The target was the Hpr-associated pyrophosphatase of Exiguobacterium. Its site was an almost entirely helical surface, with small alanines set among aromatic and charged side chains, and the binder was a nanobody.

Target sequence: MINTILFDLDGTLIDTNPLILKSFEHTLSYYYPERTFTEAELLPFIGPTLEKSFSELNAKQWKEMVAFYRSYNIAMHDALVLEYPGVLDGLRRLKEQGYKMAIVTSKSRRVALKGIELFGLTSLFETIIAADDVTEEKPAVEPFEKAMALLGSTTDETIMVGDNDTDINGGKNAGLKTVAVGWAIKGRPYLEALEPDVIIDSMEHLSDWIEAQNGTAD

Starting nanobody: QWQLVESGGGLVQAGGSLRLSCTASGFTVSIKFSGWYRQTAGNEREWVALISPSGATSYADSVKGRFTISRDNAKNTVYLQMNSLKPEDTAVYYCTAAEVDEDEDEVTLYWGQGTPVTVSS

The two are predicted to dock like this:
Amino acid sequence: MINTILFDLDGTLIDTNPLILKSFEHTLSYYYPERTFTEAELLPFIGPTLEKSFSELNAKQWKEMVAFYRSYNIAMHDALVLEYPGVLDGLRRLKEQGYKMAIVTSKSRRVALKGIELFGLTSLFETIIAADDVTEEKPAVEPFEKAMALLGSTTDETIMVGDNDTDINGGKNAGLKTVAVGWAIKGRPYLEALEPDVIIDSMEHLSDWIEAQNGTAD
Amino acid sequence: QWQLVESGGGLVQAGGSLRLSCTASGFTVSIKFSGWYRQTAGNEREWVALISPSGATSYADSVKGRFTISRDNAKNTVYLQMNSLKPEDTAVYYCTAAEVDEDEDEVTLYWGQGTPVTVSS
């Protein structure tokens, strides 16, 4: 019986994509002033580490590019991070229904807490597993196992909800049912290729799907 | 112990100029980037300009060609020269310094207290 939900933060619960895209635009416009990067060209940079993204573009200057990106990204965080319609209300309803909930994110704890506090999410989640809490990040199993241990939940009781390959593949690696959010910026064909157990279009859809999974034992 | 002190704000007519200064002192860690941000009443903070450790500069589209960021390392001071000012440039201007901790892969951004700029029409 599913009673535990692990969520990614960025691109799932809060819309950090405008911030990420602007941070890449800001950085790349300086280092490559003769190029204009379209959103389609920037989308592959959402997901990988900044080191991977910038070192592949510029082996000589990637460290400065990372620092350039982060200086802008941290400064503009509160101004550019947005809500997803209906997600906060949906999370409140899931908590009222008695689900145990945690955030599992590849962000540092300090940066993750900025977004969580900005949108008043703190009271909804029993724990947060951030990059600093693990030695191996998603899609490795460690973050999911730590979250389940803190919540007192088994793999059969737990689902992973996310927007990216590290979430879906990580959930599968950990033996969890996997849910992709239909509002993911990379789009539905990308999500379908990851073969999640379901793609949801709303938090109400998530709640209904869980109830259906739990009702099938009869 | 650390301080970032802005100066040079004030009231100016449209088309005029101002020079903002930001002097840093008392930092115990390596500061990598300096910049300027601005905020109008009731609105979110807006990036204006950034200068890297190597002296590379970047500007928001709204100020390109009118504003120039520069640095005097001997005085630990960052400047923002603001020319051809418009009423929409009215804001509180904040200087920033960014500490980059490469060992922990983190950035800490330090803020000055802000200096008001008013551009009258």

The effect of each change was inferred from modelling, so structures and outcomes alike were computed, not measured. Numbering runs sequentially along each chain and follows no antibody scheme. Each variant was made from, and compared with, the best design so far, called the current lead.

## Trial 1: D105K

D105K reversed a charge in CDR3, where the aspartate made a backbone hydrogen bond to target R70. The predicted interaction kept about the strength of the current lead, and the change was not adopted. Lysine made the same bond, probably because a main-chain contact depends little on the side chain.

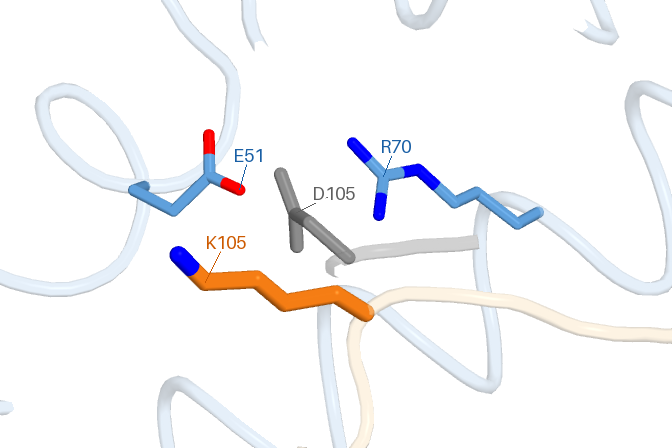
D105K beside target E51 and R70, with the old side chain gray, the new one orange and target residues blue. The close-ups each come from a single predicted structure, whose polar contacts are dashed; the description keeps to bonds found in a majority of the models.

## Trial 2: F33T

F33T put a small polar residue in place of a CDR1 phenylalanine that lay against target A67 and F68. Predicted binding worsened, and the variant could not be placed reliably on the target. Threonine probably could not cover the nonpolar patch that the ring had occupied.

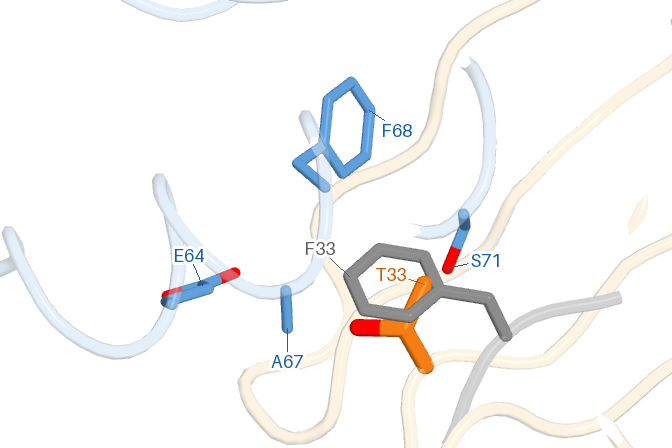
F33T with target E64, A67, F68 and S71.

## Trial 3: F33L/T108Q/L109W

F33L/T108Q/L109W altered the same ring and two CDR3 residues: T108, which grazed target R110, and L109, which rested on target I74 and A75. The modelled interface was likely worse than that of the current lead. No dependable binding geometry emerged, and the loss could not be assigned to any one change.

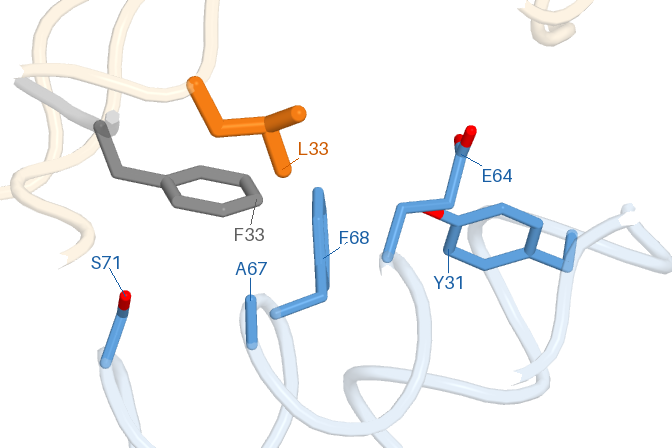
F33L with target Y31, E64, A67, F68 and S71.

## Trial 4: S58D

S58D added a negative charge in CDR2, where serine only brushed target H26. According to the prediction, the variant bound much like the current lead, which stayed in place. The aspartate met target Y30, while binder W47 lost contact with target M76, so gain and loss may have cancelled.

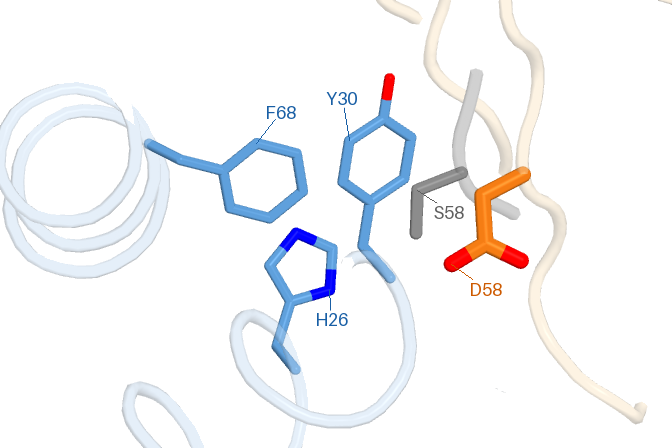
S58D with target H26, Y30 and F68.

## Trial 5: A56W

A56W exchanged a CDR2 alanine, seated against target Y30, for the largest side chain. The variant was a weaker predicted binder than the current lead. Its position on the target was uncertain, but an indole may have been too bulky for the space beside that tyrosine.

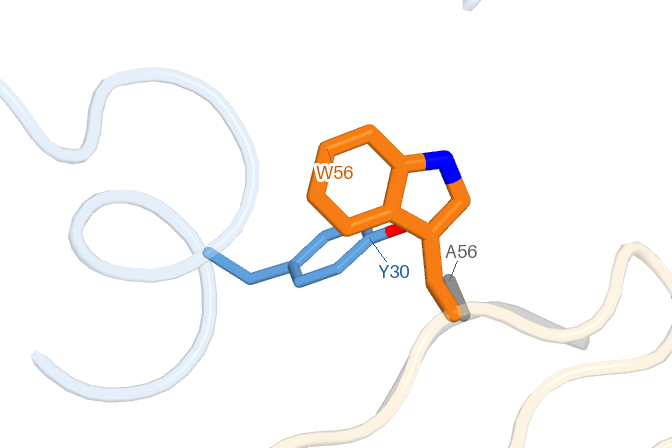
A56W near target Y30, with the variant laid onto the earlier design's pose.

## Trial 6: S54M/V107I/T108S

S54M/V107I/T108S spanned CDR2 and CDR3. Binder S54 had no consistent partner and T108 skimmed target R110, whereas V107 lay against target R70 and S71 and made a backbone hydrogen bond to R110. The computed interaction lost strength against the current lead. Without a trustworthy model of the complex, neither the cause nor the responsible change could be identified.

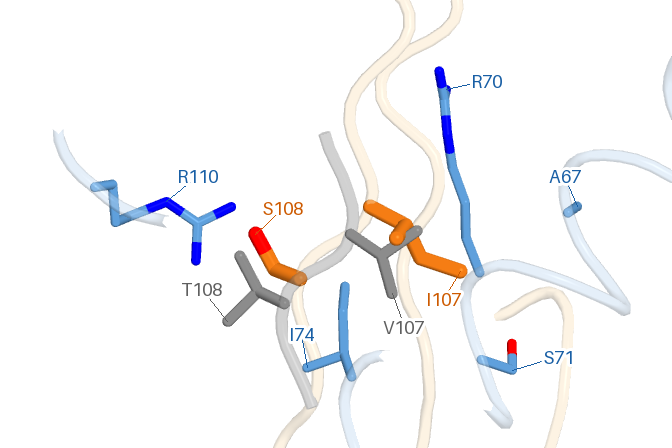
V107I/T108S with target A67, R70, S71, I74 and R110.

## Trial 7: T108I

T108I removed the hydroxyl from a residue that lightly touched target R110. Predicted binding held, and the current lead was retained. Isoleucine found no lasting contact, although neighbouring V107 gained one with target I74. The side chain at binder position 108 appeared to contribute little.

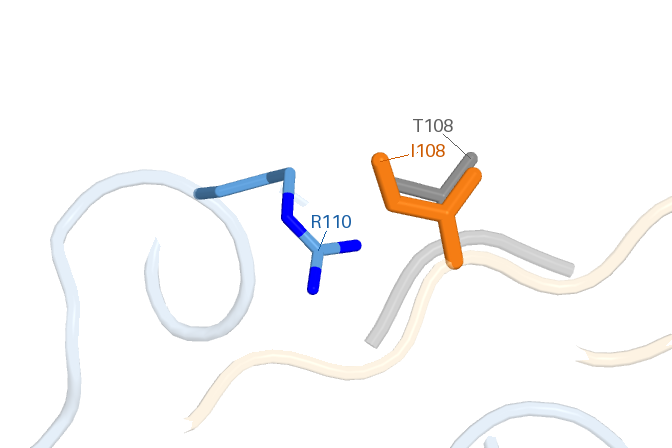
T108I with target R110.

## Trial 8: S58F

S58F placed an aromatic ring where serine had made glancing contact with target H26. The predicted interface was likely poorer than that of the current lead, and no reliable arrangement was found. Since the smaller aspartate had been tolerated here, crowding was a plausible cause.

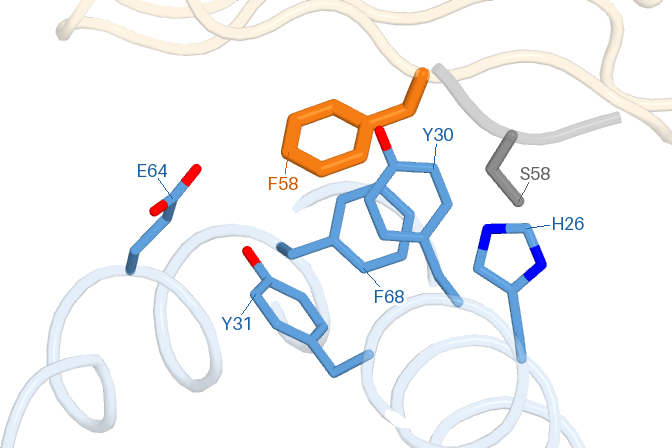
S58F with target H26, Y30, Y31, E64 and F68.

## Trial 9: A56L

A56L lengthened the side chain that rested on target Y30. According to the prediction, the variant bound about as well as the current lead, and alanine stayed. The complex could not be modelled with confidence, so this was only weak evidence that flexible leucine fitted more easily than tryptophan.

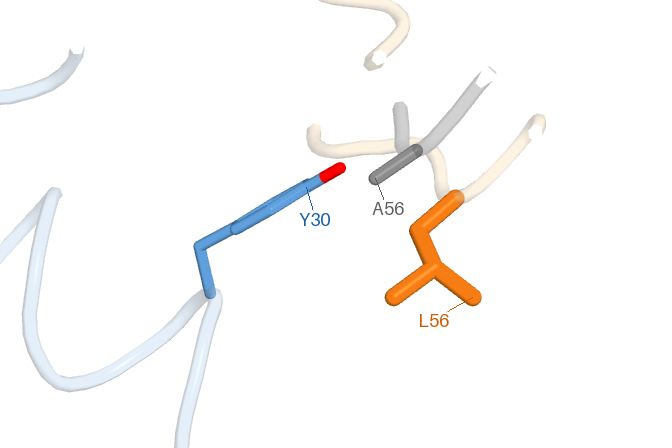
A56L with target Y30.

## Trial 10: S52T

S52T added a methyl group to a CDR2 serine that just reached target E64. The variant was a stronger predicted binder and became the current lead.

Threonine itself only grazed target Y30. Elsewhere, binder R45, S58 and V107 gained contacts with target M76, Y30 and I74 respectively, while binder E44 left target A79 and W47 left M76. The benefit may have come from a small resettling of the whole interface.

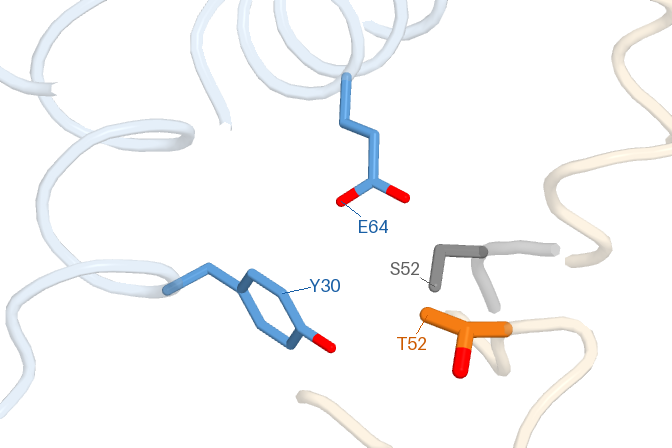
S52T with target Y30 and E64.

## Trial 11: I31D/E104L/L109I

I31D/E104L/L109I changed two residues without steady target contacts, I31 in CDR1 and E104 in CDR3, along with the leucine on target I74 and A75. The predicted interaction gained strength over the current lead, and all three changes were carried forward.

Binder D31 remained unengaged, and I109 kept the leucine's partners. L104 now lay against target W62, K63 and V66 and made a backbone hydrogen bond to R70, while binder D105 lost its own. Binder F33 and A98 reached target S71, T52 reached target F68, and V107 lost a contact with target A67. Leucine plausibly suited the tryptophan, valine and lysine's hydrocarbon stem better than glutamate had, but this trial did not separate the three changes.

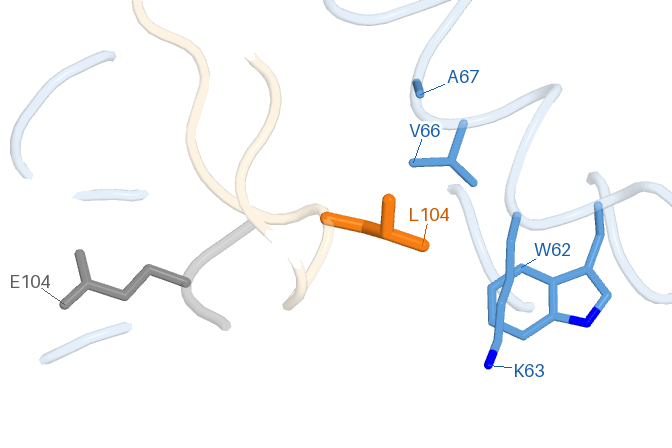
E104L with target W62, K63, V66 and A67, the old binder laid onto the new pose.

## Trial 12: I109L

I109L restored leucine where isoleucine contacted target I74 and A75. Predicted binding worsened, so isoleucine stayed. Leucine touched the same residues, leaving the difference unexplained by contacts. This single change did show a preference for isoleucine in this background, perhaps because branching nearer the backbone fitted the helix better.

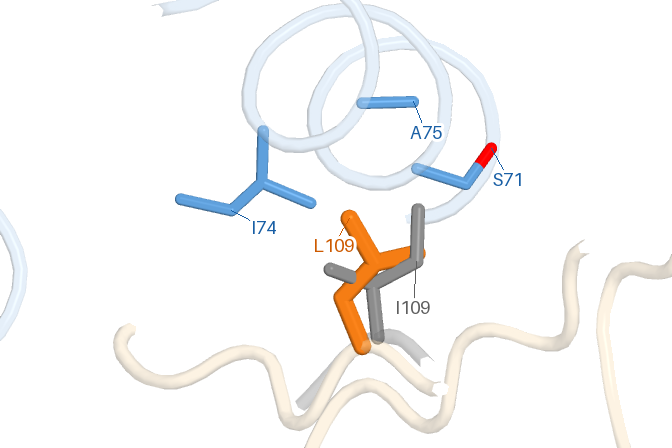
I109L with target S71, I74 and A75.

## Trial 13: F33P

F33P substituted proline for the ring that now covered target A67, F68 and S71. The modelled interface was likely far worse than that of the current lead, and the binder had no convincing placement. Proline offered much less surface and may also have distorted the CDR1 backbone.

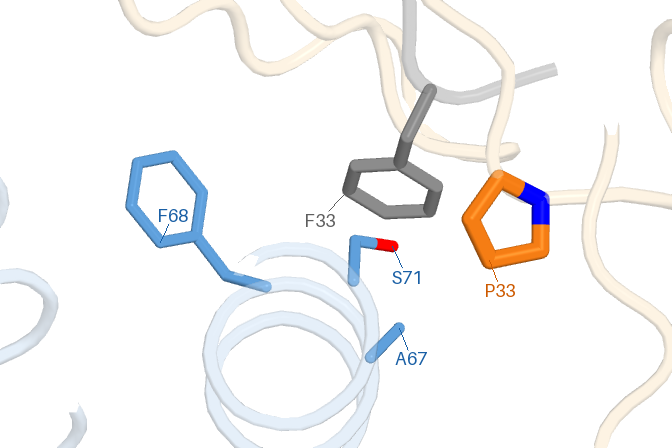
F33P with target A67, F68 and S71.

## Trial 14: F33N

F33N put a short amide in place of the phenylalanine on target A67, F68 and S71. According to the prediction, the variant bound far worse than the current lead. Its contacts could not be established, but asparagine was probably too small and polar for this largely nonpolar patch.

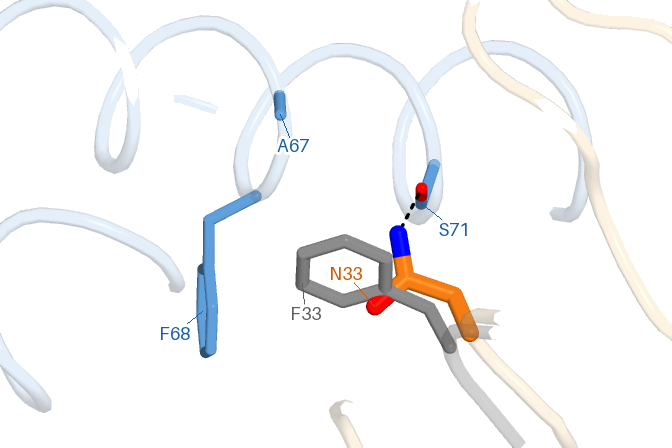
F33N with target A67, F68 and S71.

## Trial 15: F33Q

F33Q offered the same three target residues a longer amide. The variant was a far weaker predicted binder than the current lead, again with no settled geometry. Extra reach apparently could not replace a broad aromatic face.

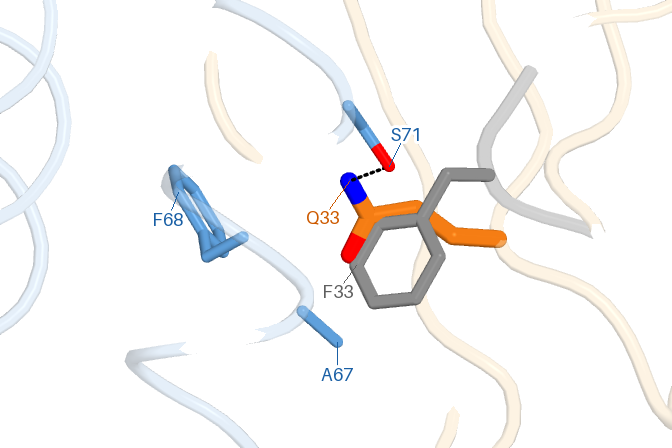
F33Q with target A67, F68 and S71.

## Trial 16: A56G

A56G removed the methyl group that pressed on target Y30. The predicted interaction gained greatly in strength, and the variant became the current lead. Glycine scarcely touched the tyrosine, and binder E44 regained target A79. These contacts alone did not explain so large a gain. Glycine may have eased a tight approach or allowed a more favorable CDR2 turn; the uncertain tie with leucine cautioned against a simple size rule.

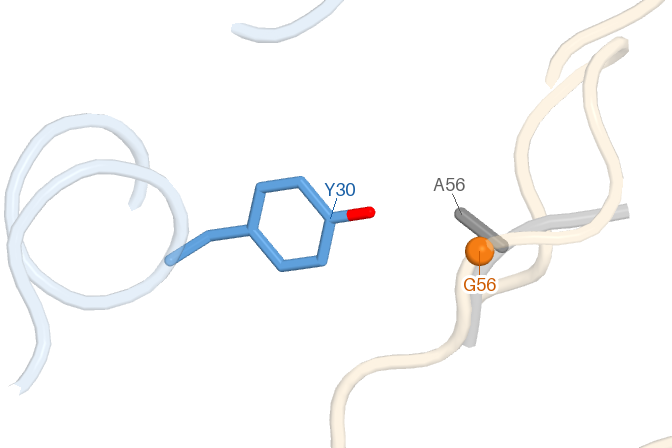
A56G with target Y30.

## The resulting interface

The best design overall carried I31D/S52T/A56G/E104L/L109I. It ranked far above the start in predicted binding, and its interface was modelled with confidence.

Final nanobody: QWQLVESGGGLVQAGGSLRLSCTASGFTVSDKFSGWYRQTAGNEREWVALITPSGGTSYADSVKGRFTISRDNAKNTVYLQMNSLKPEDTAVYYCTAAEVDEDLDEVTIYWGQGTPVTVSS

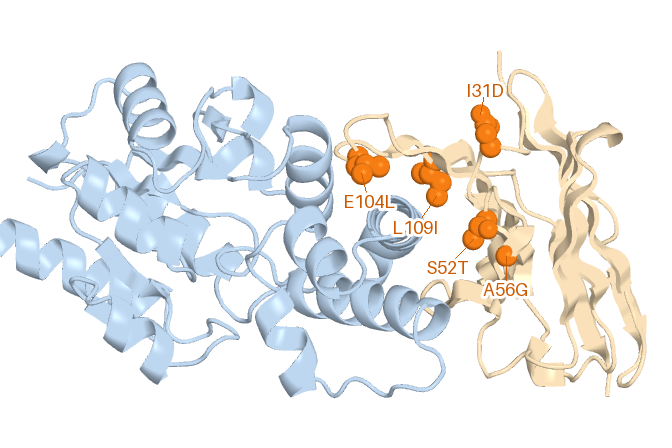
The whole final complex, with the target pale blue, the binder pale orange and side chains that differ from the start as orange spheres.

The predictions favored a largely nonpolar binding face along the target's helices. The clearest preference was for phenylalanine at binder position 33, over target A67, F68 and S71. In CDR3, they favored isoleucine at 109 against target I74 and A75 and, as part of a combined change, leucine at 104 against target W62, K63 and V66. Binder L104 and V107 made backbone hydrogen bonds to target R70 and R110, and binder E106 formed a salt bridge with R110 despite lying near the like-charged target D132. Framework Y37, E44, R45, W47 and W111 extended the interface but were never varied.

In CDR2, the predictions favored compact residues near target Y30 and F68: threonine at 52, glycine at 56 and a small side chain at 58. Binder positions 105 and 108 each tolerated the single change tried. The changes to avoid, by these predictions, were large aromatics at 56 or 58 and, above all, loss of the aromatic ring at 33.